Changing a helical minibinder against single-stranded DNA-binding protein

The binder covered a stretch of β-sheet on single-stranded DNA-binding protein, together with the loops beside it. This surface mixed aliphatic and aromatic side chains with prolines and scattered charges. All structures and binding effects described here came from computation, and none was measured.

Target sequence: MNTACLIGLVACLPRPVGADGEVGLLLITQRDPAGDRIDRHRVILSPRHTPDLAEFSPGATVYVEGHLARHGERRRVSVIAHRAWSIAPAPPAPEETPATGTHASPREHRRAGHARRVAIGTARERLIWVRPTTVRPGSAAAATPSPKRPGWRPPSPSQ

Starting sequence of the 82-residue binder: GRERIRRFLRSEAFRELLEHFFYENRGNLEIIRRFVGKIRALRHALESGSSSAEEAFAALLAFLREVGFDPDPFLRRFAEQQ

Backbone model:
Amino acid sequence: MNTACLIGLVACLPRPVGADGEVGLLLITQRDPAGDRIDRHRVILSPRHTPDLAEFSPGATVYVEGHLARHGERRRVSVIAHRAWSIAPAPPAPEETPATGTHASPREHRRAGHARRVAIGTARERLIWVRPTTVRPGSAAAATPSPKRPGWRPPSPSQ
Amino acid sequence: GRERIRRFLRSEAFRELLEHFFYENRGNLEIIRRFVGKIRALRHALESGSSSAEEAFAALLAFLREVGFDPDPFLRRFAEQQ
Repeated sequence: MNTACLIGLVACLPRPVGADGEVGLLLITQRDPAGDRIDRHRVILSPRHTPDLAEFSPGATVYVEGHLARHGERRRVSVIAHRAWSIAPAPPAPEETPATGTHASPREHRRAGHARRVAIGTARERLIWVRPTTVRPGSAAAATPSPKRPGWRPPSPSQ
Repeated sequence: GRERIRRFLRSEAFRELLEHFFYENRGNLEIIRRFVGKIRALRHALESGSSSAEEAFAALLAFLREVGFDPDPFLRRFAEQQ
């Protein structure tokens, strides 16, 4: 039996692949609800069974049933979809939100892994994955996102 | 109402429900297919503007409870987020 079942987030805008009107989809799946580990899967949608691609924008949750096969000249392992449906739409693009979180927690808690949309409204719109973090009381840097600068190094760990 | 159901389906609470449900039922394709079918029926009812959307939502919740999945923590989280 060669059956694959995936539920995940659309990582990028769907794009044409191959010569036969097939569409390539990249999905992010979580191995657990905490989001500690994710996988990325190539999914091939046939034009015969292709759903409304407008529902497959980055951040949408989709369900896929299919089988594993190597696809294309590069023979990349892909899920050849028999069924693909949008289950939940992409969330609304956030307004420019200056604050992270609605409350400062007085105790240690866990922030689950999640997707962040970047380049919204462009052809390069996609998701990046933000790993789970632990938020500790009194940490001055707990809510500060890491800058995306090559060569930057964090301060030395305290002993 | 219908609009509250639409907001729930777009909410982070619903996404967490999806992650937990699929994790707990991983390997049970029959249960997963039934769950996806209930969601599709609900989304279809919402798109058609049918008064049956509330019934479809109740059926989704009843299905979750039938298979031993408690949706209430996620519904409460949604309500707290307004």

The binder faced the sheet mainly with its second and third helices. Each mutant was made from the best design so far, called the template, and compared with it. Changed residues always belonged to the binder.

The first mutant was Leu18Gln. Leu18, in the second helix, lay against target Thr61 and Ile87. The predicted effect was strongly negative, and no reliable binding pose emerged. Glutamine is close to leucine in size, but its amide needs hydrogen-bond partners, which this largely nonpolar site probably could not supply.

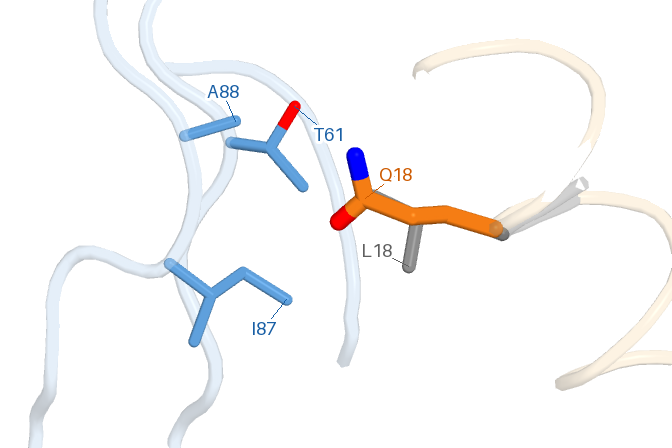
Leu18Gln near target Thr61, Ile87 and Ala88, with the old side chain in gray, the new one in orange and target residues in blue. The close-ups each come from a single predicted structure, whose polar contacts are dashed; the text goes by what most predictions agree on, which may be fewer bonds.

Leu29Trp enlarged a residue of the third helix that touched target Cys5. The change was computed to be unfavorable. The indole reached target Cys5, Leu6, Ile7 and Tyr63, but the binder shifted. The ring may have fitted only by displacing its helix, so wider contact did not mean a better fit.

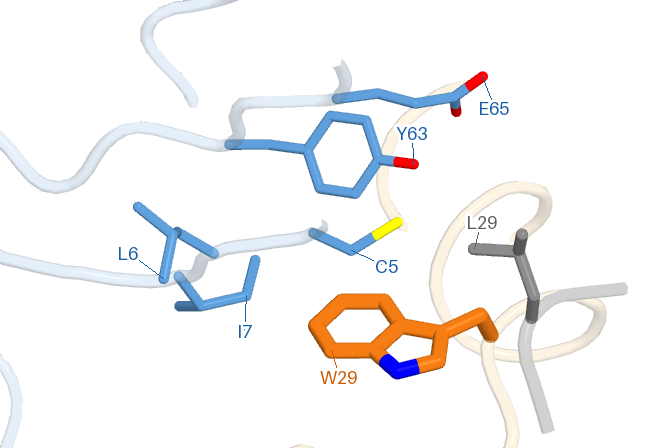
Leu29Trp beside target Cys5, Leu6, Ile7 and Tyr63.

In Leu9Ile + Arg10Glu + Phe14Met, the old Leu9 grazed target Ala88 and Pro89, Arg10 rested on that proline, and Phe14 covered the alanine. This mutant was a poorer predicted binder. Ile9 and Met14 made no lasting contact, Glu10 only brushed target Pro89, and binder Leu18 lost target Ile87. This edge of the interface seemed to loosen, though no single change could be blamed.

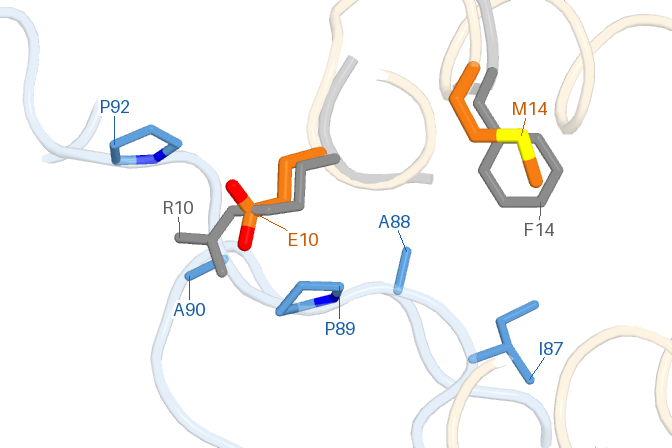
Arg10Glu and Phe14Met near target Ile87, Ala88 and Pro89.

Glu19Leu removed a charge that lay against target Gln30. It was predicted to be advantageous, and the mutant became the template. Leu19 met Pro155 in the target's tail, while binder Phe22 gained contact with target Tyr63. A nonpolar side chain was probably easier to bury here than a carboxylate. The tail contact deserved caution, since such proline-rich ends are often flexible.

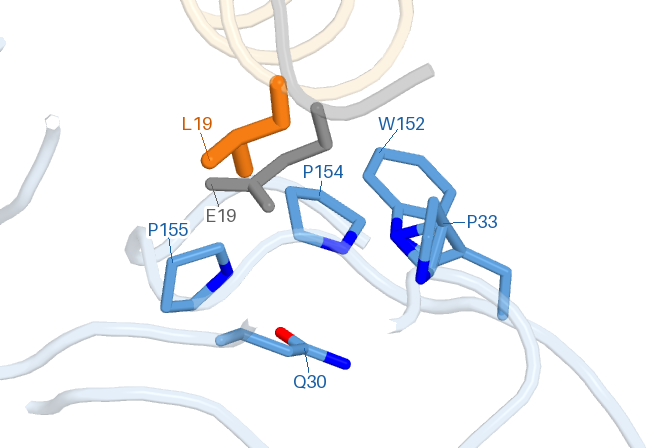
Glu19Leu with target Gln30, Pro33, Trp152 and Pro155.

His20Asp altered the next residue, which had touched target Pro33 in the starting design but had no stable contact in this template. The mutant was expected to be a much weaker binder. Asp20 also found no partner, and the pose moved. The contacts did not explain the loss, although aspartate forms helices poorly and might have been repelled by Asp32 in the target loop.

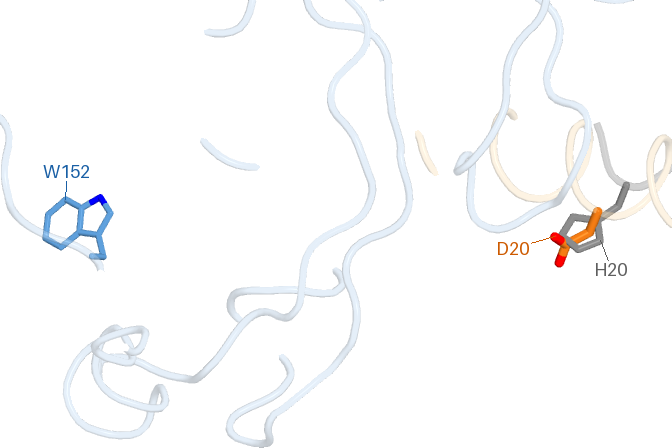
His20Asp with target Trp152.

Leu29Pro returned to the leucine over target Cys5. Its predicted effect was negative. Pro29 lost that contact and the binder shifted, separating its Phe14 from target Ala88 and its Arg15 from target Pro91. Proline has a short reach and no backbone amide hydrogen, so it may have disturbed both the packing and the helix.

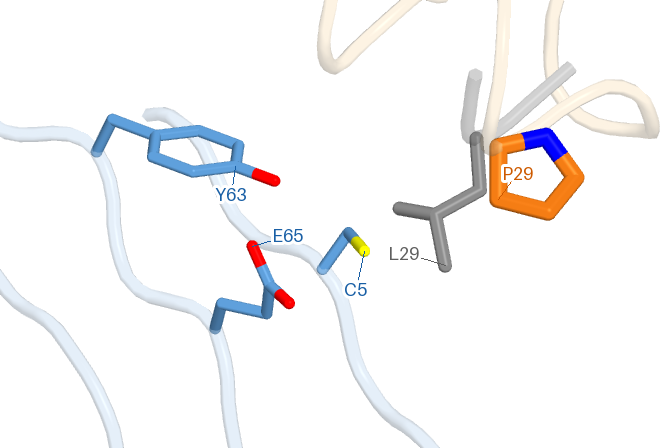
Leu29Pro near target Cys5, Tyr63 and Glu65.

Leu29Ile exchanged the same leucine on target Cys5 for its isomer. The change was predicted to be tolerated, with no clear gain, and Leu29 stayed. Isoleucine preserved the contact, suggesting that a medium aliphatic side chain sufficed regardless of where it branched.

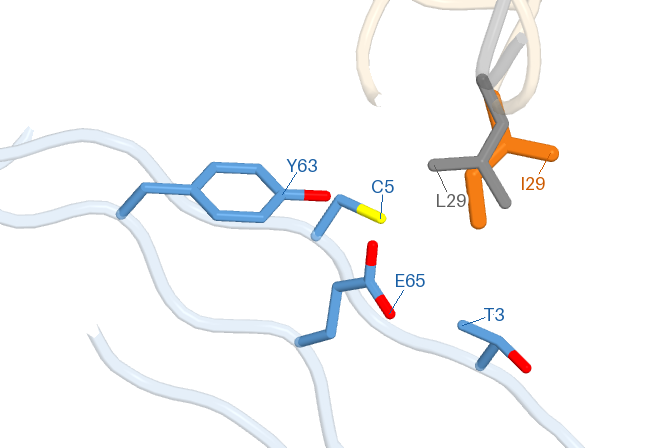
Leu29Ile near target Thr3, Cys5, Tyr63 and Glu65.

Phe14Leu took away the ring that covered target Ala88. Computed binding was essentially unchanged, and the template was kept. Leu14 only skimmed the alanine, so close packing by the phenyl ring apparently contributed little.

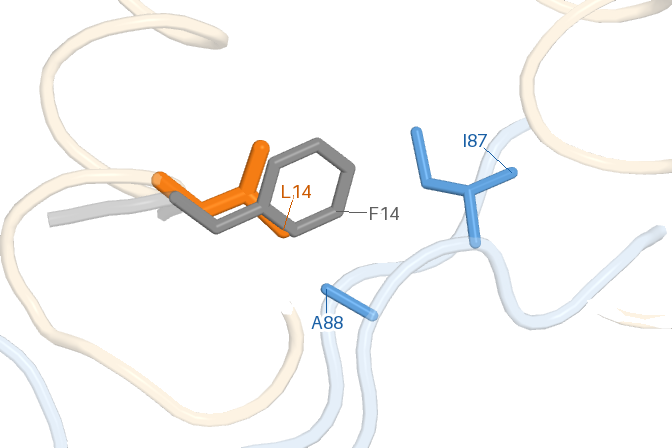
Phe14Leu beside target Ile87 and Ala88.

Arg10Ala + Tyr23Ala + Ala41Arg came next. Arg10 touched target Pro89, Tyr23 lay along the target loop of Arg31, Asp32 and Pro33, and Ala41 had no regular partner. The combination was computed to be unfavorable. Ala10 still reached the proline and Arg41 gained nothing, but Ala23 lost the loop. That loss was the likeliest cause, though it was not tested alone.

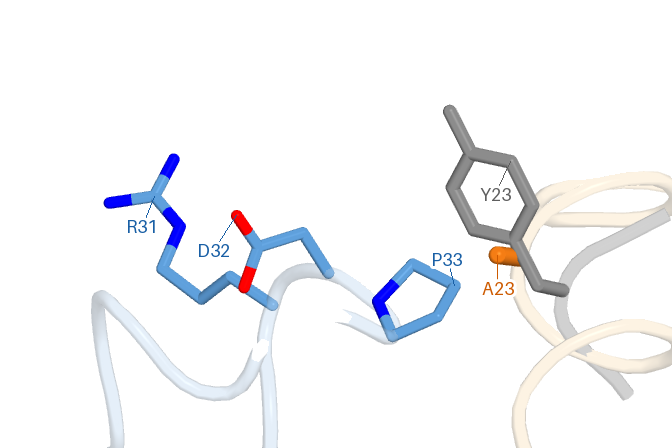
Tyr23Ala beside target Arg31, Asp32 and Pro33.

In Phe14Tyr + Arg33Tyr + Glu47Met, the template's Phe14 sat on target Ala88. Arg33 formed a salt bridge with target Glu65 but lay near the like charge of target Arg83, and Glu47 was similarly close to target Glu55. The mutant was a better predicted binder and became the template. Tyr14 kept the alanine contact and hydrogen-bonded to the backbone of target Ile87, Tyr33 lay against target Trp85, and Met47 had no persistent contact. The pose shifted, moving binder Phe22 from target Tyr63 to Ile87. The hydrogen bond, the aromatic packing and relief of charge repulsion could each have helped, and together the changes more than made up for the lost salt bridge.

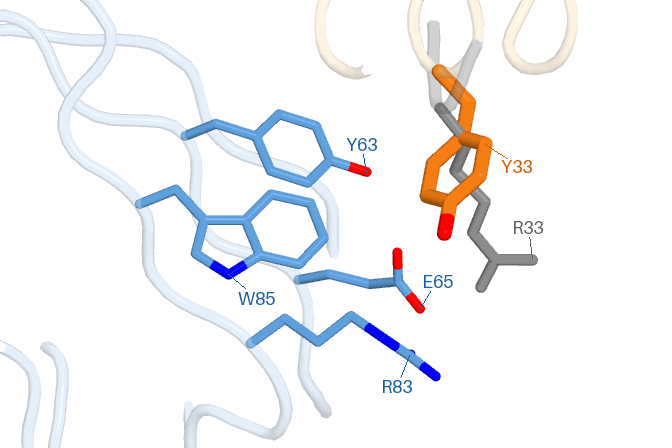
Arg33Tyr among target Tyr63, Glu65, Arg83 and Trp85.

Phe22Ala cut back a ring that now touched target Ile7 and Ile87. The predicted effect was positive, and this mutant took over as the template. Ala22 retained only the contact with target Ile7. Perhaps the ring had crowded the interface, and a methyl group let the helix sit more comfortably on the sheet.

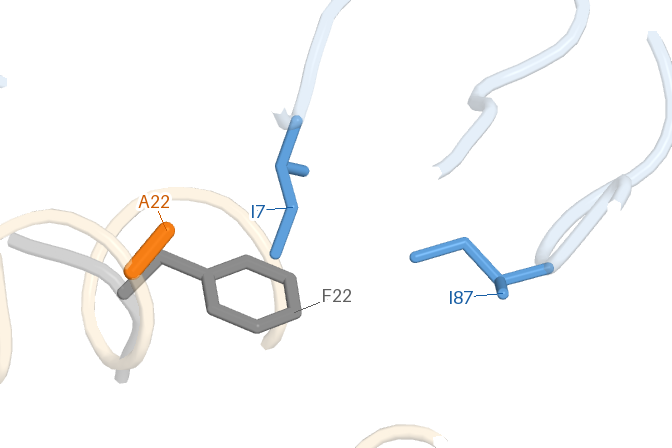
Phe22Ala with target Ile7 and Ile87.

Ser48Arg placed a charge at a position with no steady target contact. The change was computed to be neutral and was not retained. Arg48 likewise found no partner, probably because it lay outside the interface.

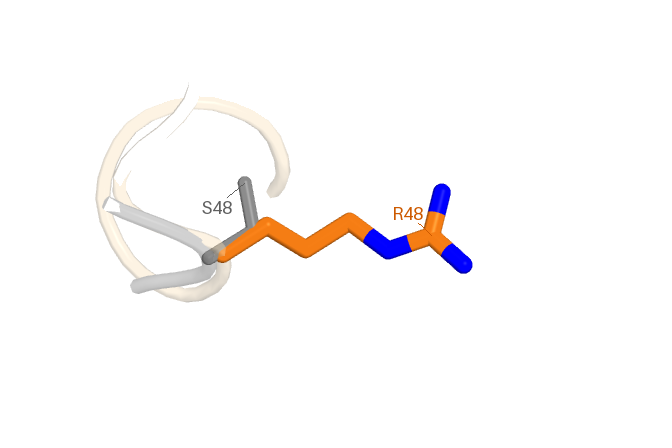
Ser48Arg, with no target residue close enough to be drawn.

His20Phe + Tyr23Val + Arg40Met changed residues lying, respectively, on target Pro33, the target loop from Arg31 to Pro33, and target Trp85. The set was predicted to be tolerated, and the template stood. Each replacement kept those contacts, and Val23 added target Gln30. Binder Ile32 and Phe35 gained target Ile7, while Leu19 lost target Pro33 and Tyr33 lost target Trp85. These positions seemed to need packing more than particular polar groups, although opposing effects could have cancelled.

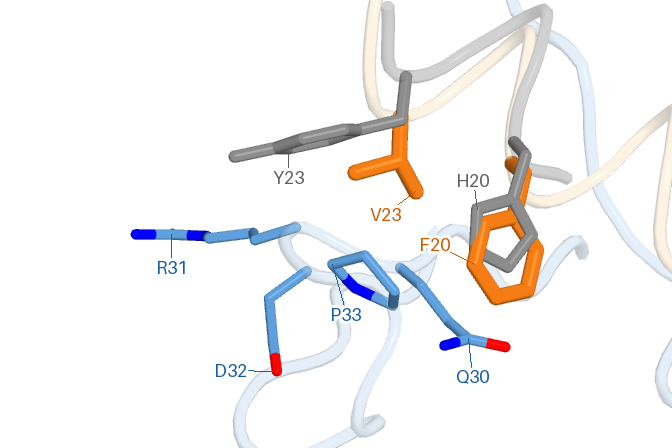
Tyr23Val and His20Phe along target Gln30, Arg31, Asp32 and Pro33.

Met47Ser shortened a side chain that had no lasting hold on the target. Predicted binding stayed about the same, so Met47 remained. Serine made no stable contact either. If the earlier Glu47Met had helped, it probably did so by removing the acid.

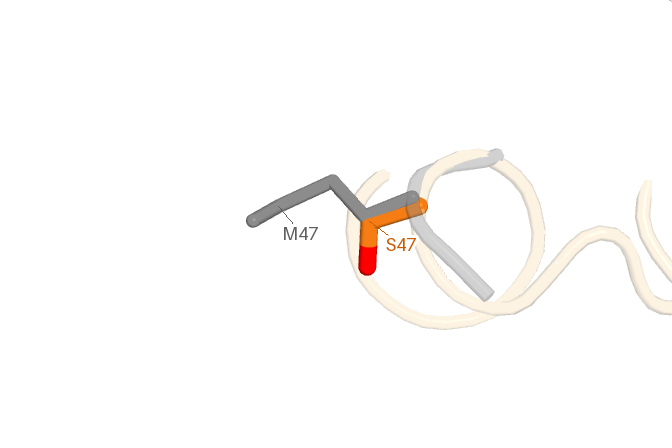
Met47Ser, with no target residue near enough to show.

Arg43Glu reversed the charge of a residue that, in this template, paired with target Glu55 and lay across target Ile87. It was predicted to be severely damaging. Glu43 made only glancing contact with target Trp85, Ser86 and Ile87. Binder Tyr14 lost its hydrogen bond, and Leu19 left target Gln30 and Pro33. New contacts elsewhere, including binder Tyr33 with target Cys5, did not compensate. Trading a salt bridge for likely repulsion, with a shorter side chain, probably unsettled the wider interface.

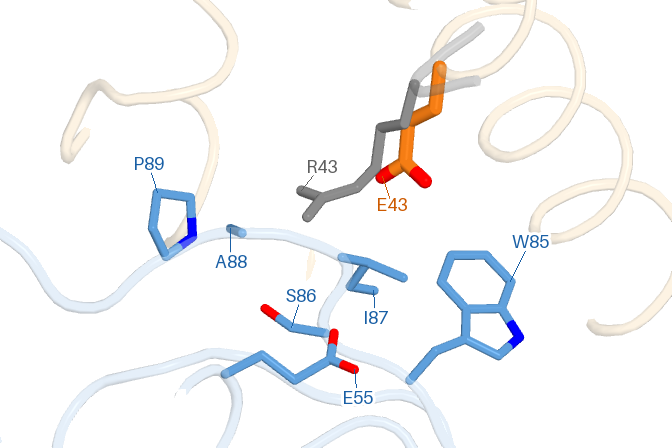
Arg43Glu near target Glu55, Trp85, Ser86 and Ile87.

Leu29Trp was then made in the current template, where the leucine still touched target Cys5. This mutant was expected to be a far weaker binder, and it yielded no dependable pose. The interface apparently had even less room for an indole than before.

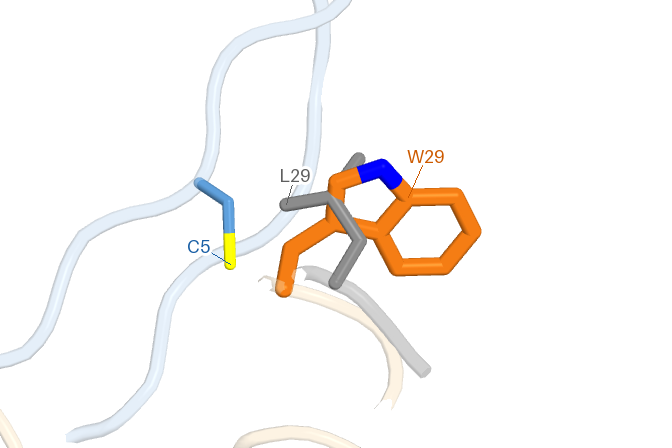
Leu29Trp, laid onto the template's pose, beside target Cys5.

Ala22Leu enlarged the side chain facing target Ile7. The change was computed to be highly unfavorable. Leu22 still touched the isoleucine, but binder Ile32 lost target Tyr63, and Tyr33 moved from target Trp85 to Tyr63. Extra bulk may have displaced the third helix, consistent with alanine outperforming phenylalanine. Volume alone did not explain why the smaller leucine cost so much, and its branched shape may have mattered.

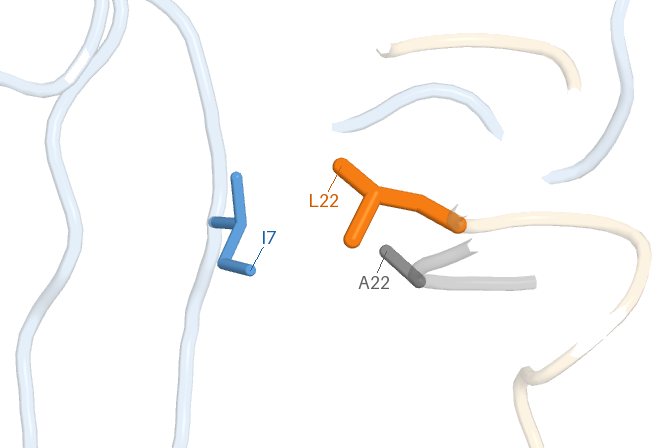
Ala22Leu facing target Ile7.

Ile32Val trimmed a residue resting on target Tyr63. The predicted effect was negligible, and Ile32 was kept. Valine maintained the contact, so the extra carbon seemed dispensable.

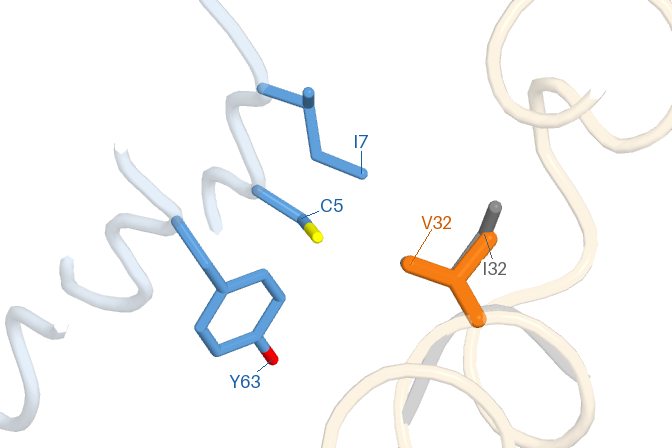
Ile32Val near target Cys5, Ile7 and Tyr63.

The best design overall was the template carrying Phe14Tyr + Glu19Leu + Phe22Ala + Arg33Tyr + Glu47Met. It was a far better predicted binder than the starting design, and its interface was modelled with confidence.

Final binder sequence: GRERIRRFLRSEAYRELLLHFAYENRGNLEIIYRFVGKIRALRHALMSGSSSAEEAFAALLAFLREVGFDPDPFLRRFAEQQ

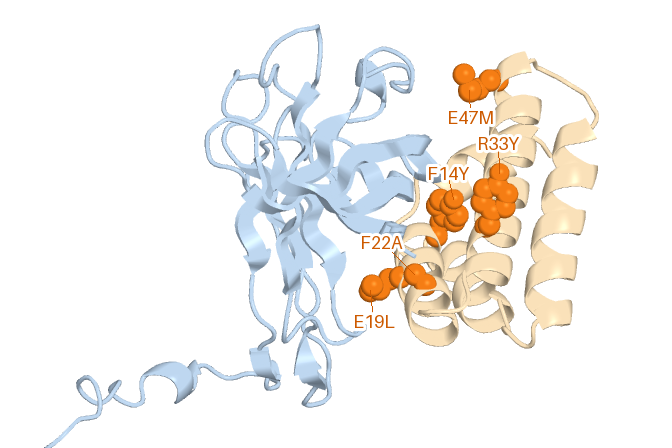
The final complex, with the target in pale blue, the binder in pale orange and side chains that differ from the start as orange spheres.

For this target, the predictions favored a nonpolar face sized to fit the sheet. They called for leucine at binder position 18 against target Thr61 and Ile87, alanine at 22 over target Ile7, leucine or isoleucine at 29 on target Cys5, and isoleucine or valine at 32 on target Tyr63. Binder Val36 and Ile39 completed this face but were never varied.

Around that core, the predictions favored leucine at binder position 19, which finally lay on target Gln30 and Pro33, and arginine at 43 to pair with target Glu55. Support for other choices came only from combined changes: Tyr14 bonding to the backbone of target Ile87, Tyr33 on target Trp85, tyrosine or valine at 23 along the target loop, and an uncharged residue at 47. The changes to avoid, by these predictions, were glutamine at binder position 18, acids at 20 or 43, bulk at 22, and tryptophan or proline at 29.